A tyrosine on one helix of a bacterial HEPN domain-containing protein marks the site considered here, with side chains from several helices of a 67-residue minibinder gathered around it. Every structure and outcome that follows is computed, and none is measured.

The target sequence is: MPEKYNKNRMKPEIKFDVKKTIKYWLEGAEYDIEVADTMFEGGKYPYALFMSHLALEKLLKSLVVEATGNHAPYTHSLPLLAEKTSLNIPKKTKKDLARFMEFHFEARYPNDQMKFYKKCSKAFASRNLRKIKEVFEWLKKQ

The starting binder is: MSAYEIAKLIRNDQLKEFVMFLARRAYPGEREKWEAKLKEVMKMDPESQKETLLKFVEKLLKVIESQ

Structure prediction before any mutation:
């Protein structure tokens, strides 16, 4: 549930703390990438890719909060979040972010999700996890 | 290490998302039912949230693995 921006910035109450919110998203992102690694090492390839998508999502949300001073939008869309960061993101990285959306597939159609599970060989997961980590580390340096 | 054992390492808000991910696979026509369940779970204290979410993970993994 999204939190509203609180204009009572002089009062110590439930208010939007930009620095704390950035830290919350960043620490969550770093934790999720470690969980993704653990899932990959355990042979849980679709779950590893799902968790790595959540990690990128959280990292992008930290960057959106940093850029705007406001709550990140409630969305799983990596391309939308990337647009809201104000970063000069290379075309290849934007294309990769769009491709990673497959890992958080919100299917109404069961066959589409089954196709994802069947694609998740060790090789497929290893390649895509490596790509996600490259984007993750690039984003962290921004 | 099983997916269930790894799930014990996941924090509650991510675990909710993981439950939803598993539920879409296990019960693909029941998205809104599971969203409503998770909304009620997230009102609980953190320890109760974790226990309930892990029970869902275990149930859902059993359904998925039986397919």

That tyrosine is target Y47, and it meets binder A3, F18, F21, L22 and L61. Beside it, target M39, F50 and Y117 extend a largely nonpolar surface, while target Y24, D32, K58 and E106 offer polar and charged groups. Each mutant is built on the current lead, the best design so far, and is judged against it.

The first mutant, F21Y, gives a large predicted loss. In the starting binder, F21 projects from helix 2 against the rings of target Y47, F50 and Y117, but with tyrosine there the binder cannot be placed reliably. Only a hydroxyl has been added, so a likely cause is the cost of burying a polar group without room or a hydrogen-bond partner.

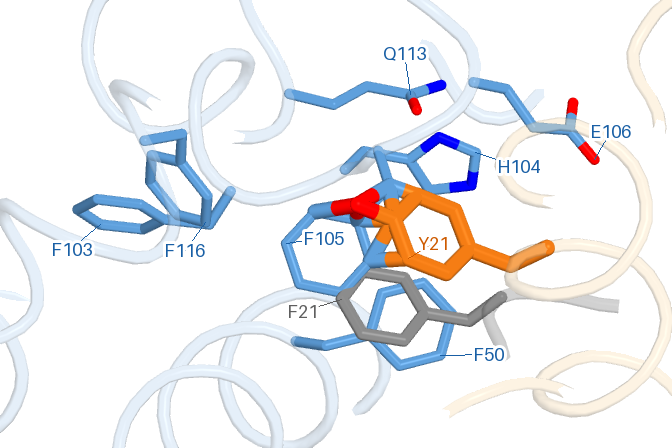
Binder F21Y, with the old side chain in gray, the new one in orange, and target residues including F50, F105 and F116 in blue. The close-ups each come from a single predicted structure, whose polar contacts are dashed; the text follows the consensus of the predictions, so the two can differ.

D45N is superior by the score and becomes the current lead. Neither aspartate nor asparagine at this binder loop position keeps a steady contact with the target. Elsewhere, binder I10 leaves target V35, and binder Q14 loses its hydrogen bond and packing with target D32. The substitution removes a negative charge, but the contacts do not explain the gain.

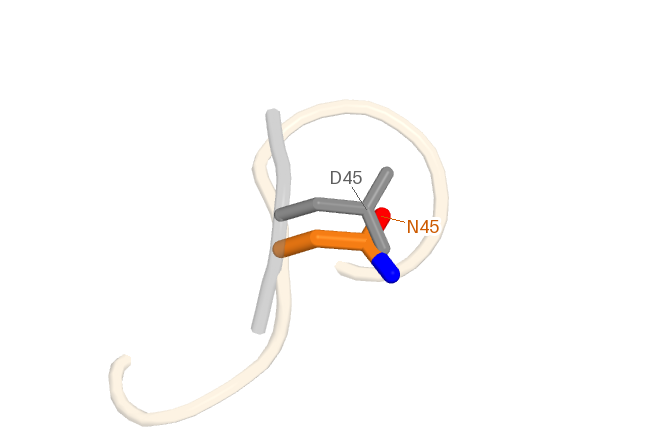
Binder D45N, with no target residue near enough to be drawn.

F18I+F21V is predicted to be very harmful. In the lead, binder F18 rests on target M39, Y47 and F50, while binder F21 lies against target Y47, F50, F116 and Y117. The mutant yields no dependable complex. Smaller, beta-branched side chains probably fill this space poorly and suit a helix less well, though the blame cannot be divided between them.

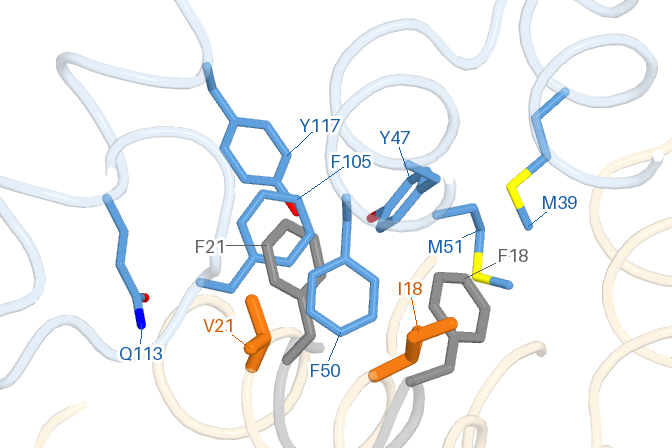
Binder F18I+F21V near target M39, Y47, F50 and Y117.

With D13F, the design is far inferior by the score. Binder D13, at the start of helix 2, forms a hydrogen bond with target Y24. Phenylalanine cannot make that bond and needs more room, either of which could explain why the mutant has no clear binding mode.

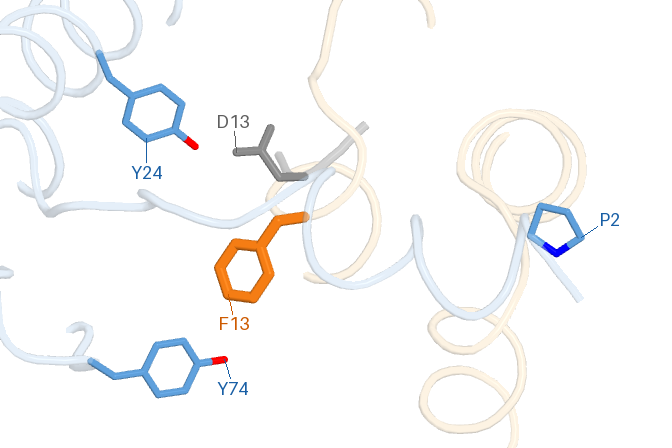
Binder D13F alongside target P2, Y24 and Y74.

S2W+L22M brings a large predicted loss. Binder S2, near the amino terminus, only grazes target K44, and binder L22 in helix 2 leans on target Y47. Once both are replaced, the binder's placement becomes uncertain. A bulky indole may crowd the edge of the site, or flexible methionine may fit less snugly than leucine, and this pair alone cannot say which.

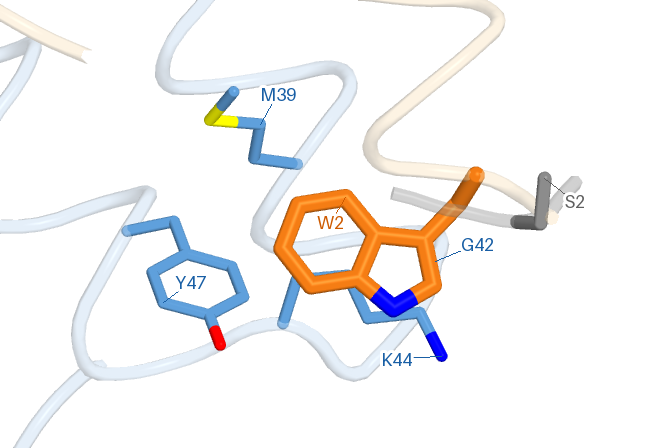
Binder S2W, laid onto the earlier design's pose, near target M39, K44 and Y47.

E17A is predicted to be strongly harmful. Binder E17 in helix 2 makes only glancing contact with target F50, L54, H76 and H104, yet trimming it to alanine leaves no trustworthy model of the complex. Such light contacts do not account for so large an effect, and they show that a residue can matter more than its contacts suggest.

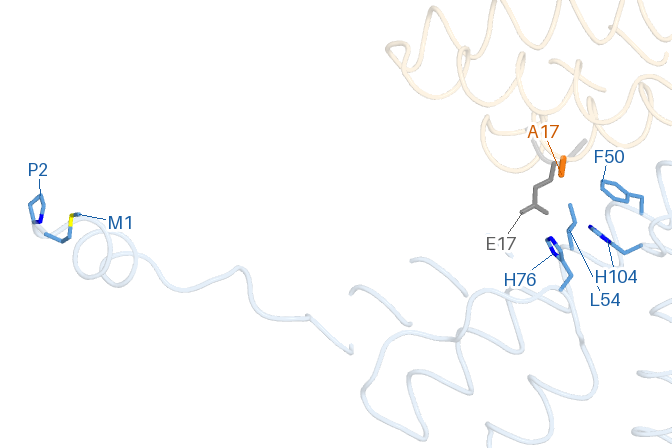
Binder E17A with target F50, L54, H76 and H104.

A3L+R24L produces a large predicted gain and joins D45N in the current lead. In helix 1, binder L3 keeps alanine's partners, target K44 and Y47, while offering more nonpolar surface. In helix 2, binder R24 lay against target E106, whereas L24 settles on target F105.

Binder M20 now also reaches target F105 and binder E17 presses on target F50, although binder R25 gives up target Q113 and binder L61 leaves target Y47. Better hydrophobic coverage of the target's rings is a plausible reason for the gain, but neither leucine is tested alone.

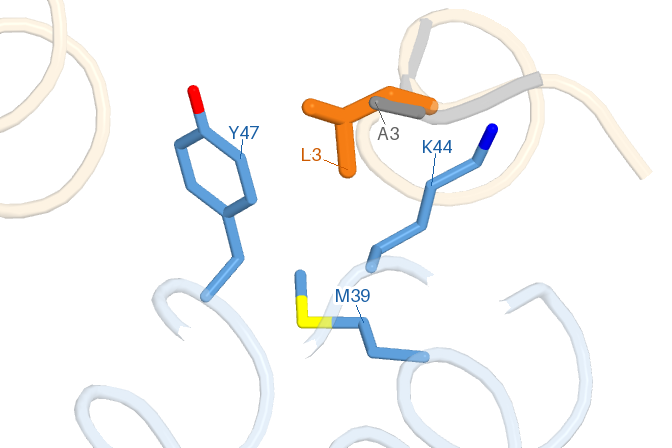
Binder A3L beside target M39, K44 and Y47.

R25M is inferior by the score. Binder R25 in helix 2 stretches along target M114 and Y117, and methionine retains only Y117. Binder L24 and P28 pick up target Q113 and P110, respectively, but binder F21 loses target Y117. The new peripheral contacts apparently do not repay the packing that is lost.

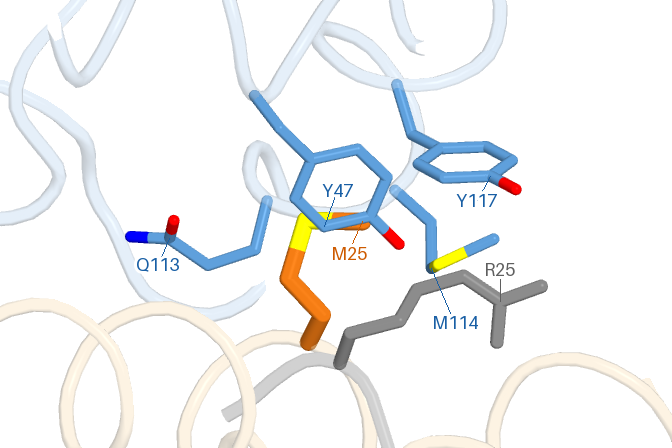
Binder R25M among target Y47, Q113, M114 and Y117.

For L9K, the result is a predicted loss. This helix 1 position hydrogen-bonds to target Y31 through its backbone, so lysine preserves the bond. Nearby, binder I10 shifts from target M51 to V35, and binder Q14 takes up contact with M51. Leucine may help set the local packing, though the contacts give no firm explanation.

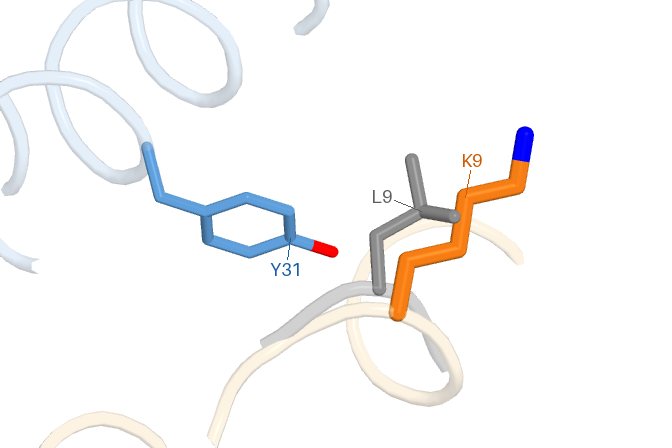
Binder L9K next to target Y31.

E17F+F18I is far inferior by the score. Binder F17 touches target F50 as the glutamate did, while binder I18 keeps target Y47 and F50 but falls short of M39. Binder R11, Q14 and M20 also lose their packing against target Y31, K58 and F105, respectively. A new hydrogen bond from binder R25 to target Y117 evidently does not compensate, and a ring at position 17 seems no substitute for the original pair.

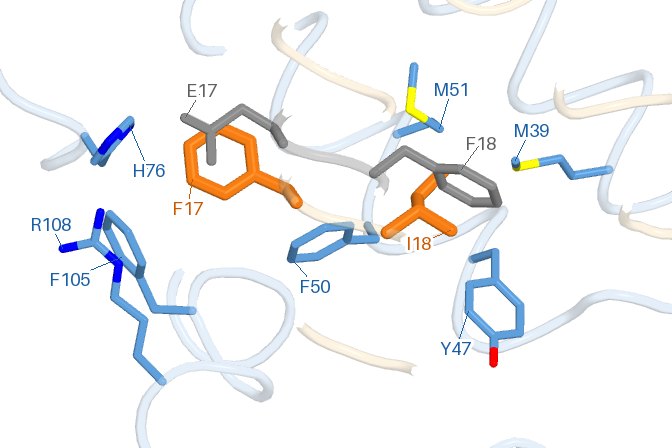
Binder E17F+F18I near target M39, Y47, F50 and F105.

R31K is predicted to be harmless, with essentially no change, and the lead keeps its arginine. From binder helix 3, either side chain forms a salt bridge with target E106, as expected of two long, positively charged residues.

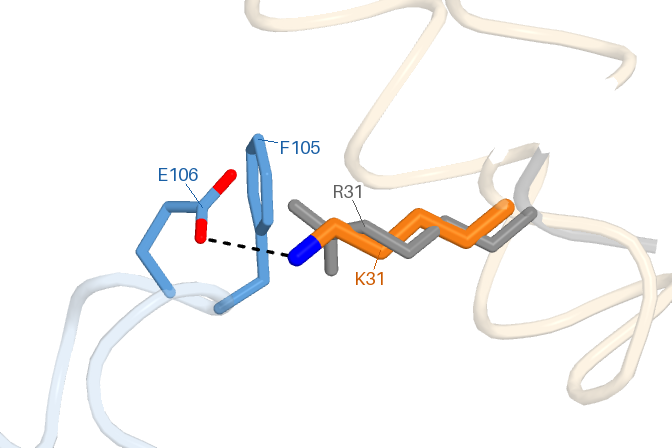
Binder R31K with target F105 and E106.

A large predicted loss follows L3W+F18V. In the lead, binder L3 covers target K44 and Y47, and binder F18 spans target M39, Y47 and F50. The mutant finds no convincing position on the target. Tryptophan may be too large and valine too small, the latter fitting the other mutants that shrink F18, but neither effect is isolated.

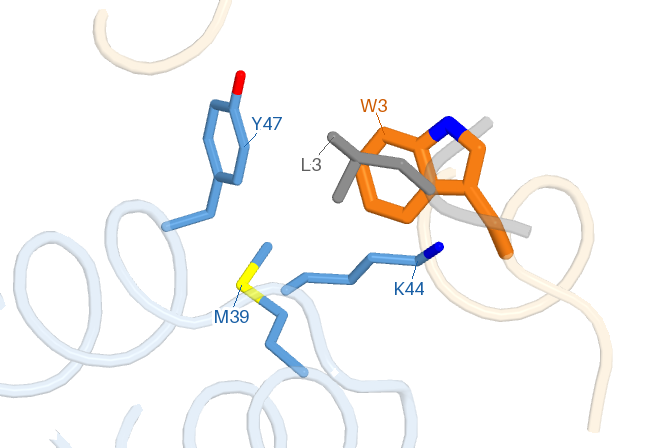
Binder L3W, superimposed on the earlier design's pose, with target M39, K44 and Y47.

R11M+L22G is predicted to be severely harmful. Binder R11, in the loop before helix 2, lies against target Y31, and binder L22 against target Y47. After the substitutions, the complex is too uncertain for contacts to be read. Glycine both removes a side chain and tends to destabilize a helix, although losing the arginine could also contribute.

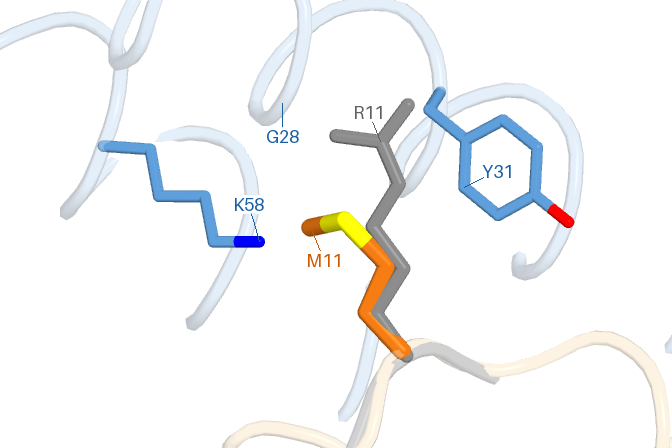
Binder R11M, laid onto the earlier design's pose, near target G28, Y31 and K58.

F18W is far inferior by the score. Binder W18 still meets target M39 and F50 but loses Y47, and binder E17 no longer presses on F50. This single substitution shows that being aromatic is not enough at position 18. Since the mutants with smaller residues there also fare badly, the pocket appears matched to the size and shape of phenylalanine.

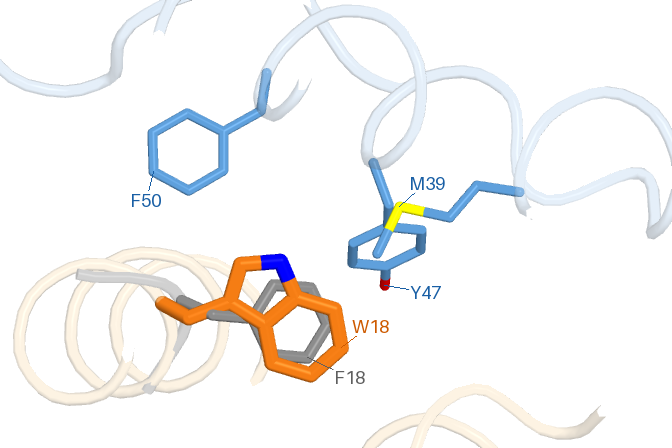
Binder F18W with target M39, Y47 and F50.

S2D+Q14F leads to a large predicted loss. Binder S2 just brushes target K44, whereas binder Q14 in helix 2 of the current lead hydrogen-bonds to target D32 and lies against D32, L54 and K58. No reliable complex emerges for the mutant. A bulky nonpolar ring would plausibly be unwelcome between those charged groups, but S2D may share the responsibility.

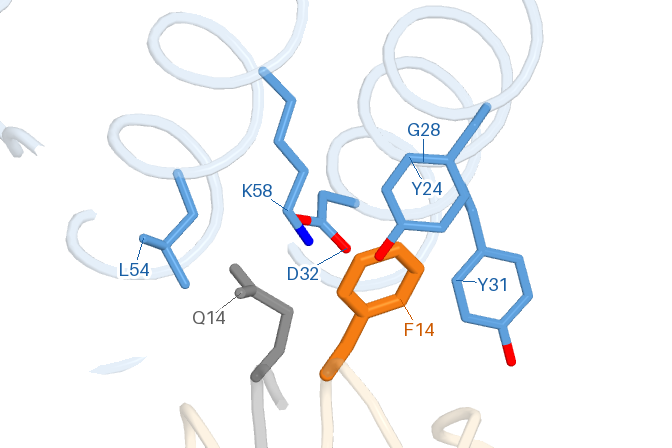
Binder Q14F near target Y31, D32, L54 and K58.

L9W+R31T is predicted to be harmful. Binder W9 maintains the backbone hydrogen bond to target Y31, while binder T31 gives up the salt bridge with target E106. Among other shifts, binder Q14 leaves target L54, and binder R25 trades packing against target M114 for a hydrogen bond to target Y47. The broken salt bridge is a tempting explanation, but L9K has shown that replacing L9 can be costly by itself.

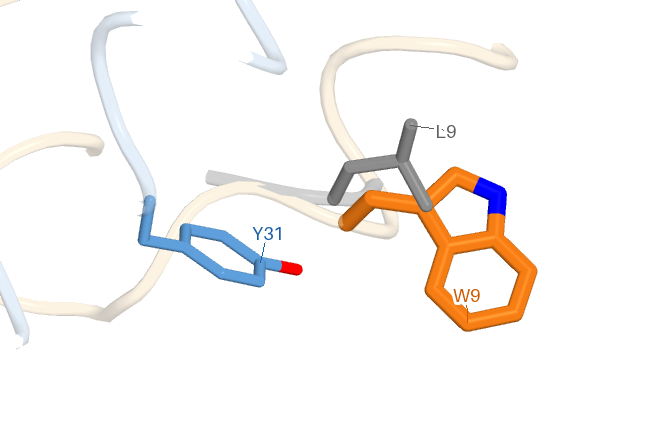
Binder L9W beside target Y31.

Q14S+K16F is far superior by the score, and both substitutions enter the current lead. Binder S14 gives up glutamine's packing but hydrogen-bonds to both target D32 and K58. Binder E17 gains contact with target L54, while binder R25 loses target M114.

A short hydroxyl side chain may fit this charged spot more neatly than a long amide. Position 16, also in helix 2, has no steady target contact as lysine or phenylalanine, but it could act through the binder's own fold, so the credit stays with the pair.

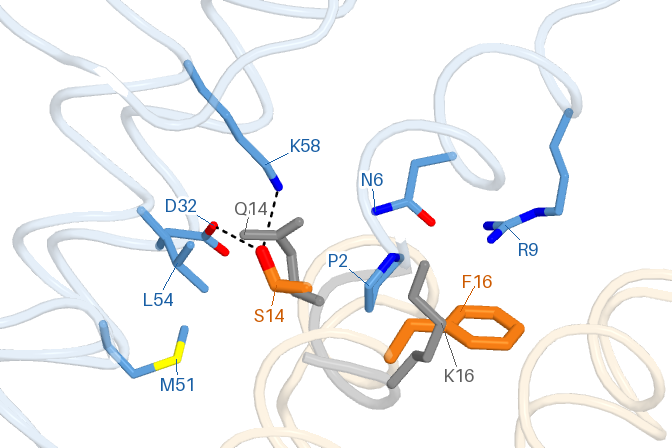
Binder Q14S+K16F with target residues including D32, L54 and K58.

L22M+R31V is about level by the score and is not carried forward. Binder M22 only skims target Y47, where leucine sat firmly, and binder V31 loses the salt bridge to target E106. Meanwhile binder I10 and R25 gain target M39 and M114, respectively. Unless these gains mask a cost, the salt bridge is dispensable. The result also shifts suspicion toward S2W and L9W in the earlier pairs, although those were built on different leads.

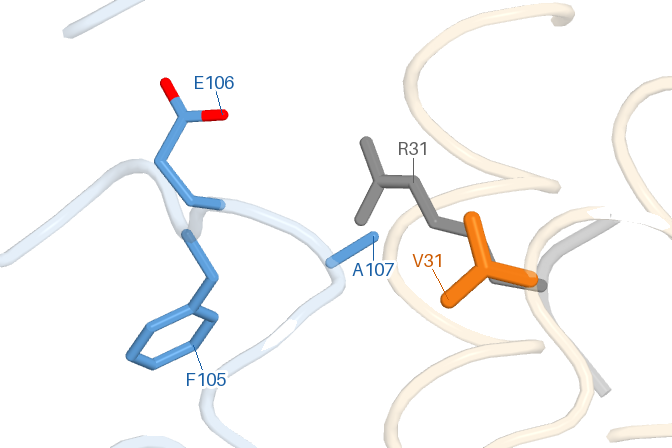
Binder R31V near target F105, E106 and A107.

The best design overall is A3L+Q14S+K16F+R24L+D45N. It is far superior to the starting binder by the score, and its interface is predicted with confidence.

Its sequence is: MSLYEIAKLIRNDSLFEFVMFLALRAYPGEREKWEAKLKEVMKMNPESQKETLLKFVEKLLKVIESQ

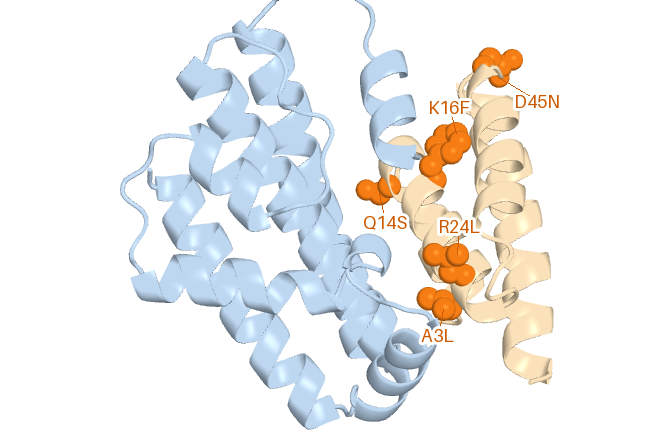
The whole final complex, with the target in pale blue, the binder in pale orange, and side chains that differ from the start as orange spheres.

Against this target, the predictions favor a helix that sets phenylalanines at binder positions 18 and 21 into the surface formed by target M39, Y47, F50, F105 and Y117. Around those rings they favor medium-sized nonpolar side chains: binder L3 and L22 against target Y47, and binder M20 and L24 against target F105, with L3 and L24 supported only as a pair. Leucine is preferred at binder position 9, and arginine over methionine at position 25, beside target Y117.

At the polar end of the site, the predictions favor small hydrogen-bonding residues. Binder D13 bonds to target Y24 and forms a salt bridge with target K58, while binder S14, tested together with F16, links target D32 and K58. Binder E17, lying against target P2, F50 and L54, is best kept, whereas binder position 31 appears tolerant. The substitutions to avoid are those predicted to be most harmful on their own: a hydroxyl added to the ring at binder position 21, a larger ring at 18, a bulky nonpolar residue at 13 and truncation at 17. Smaller residues at 18 and 21, glycine at 22 and phenylalanine at 14 are also disfavored, on the weaker evidence of paired substitutions.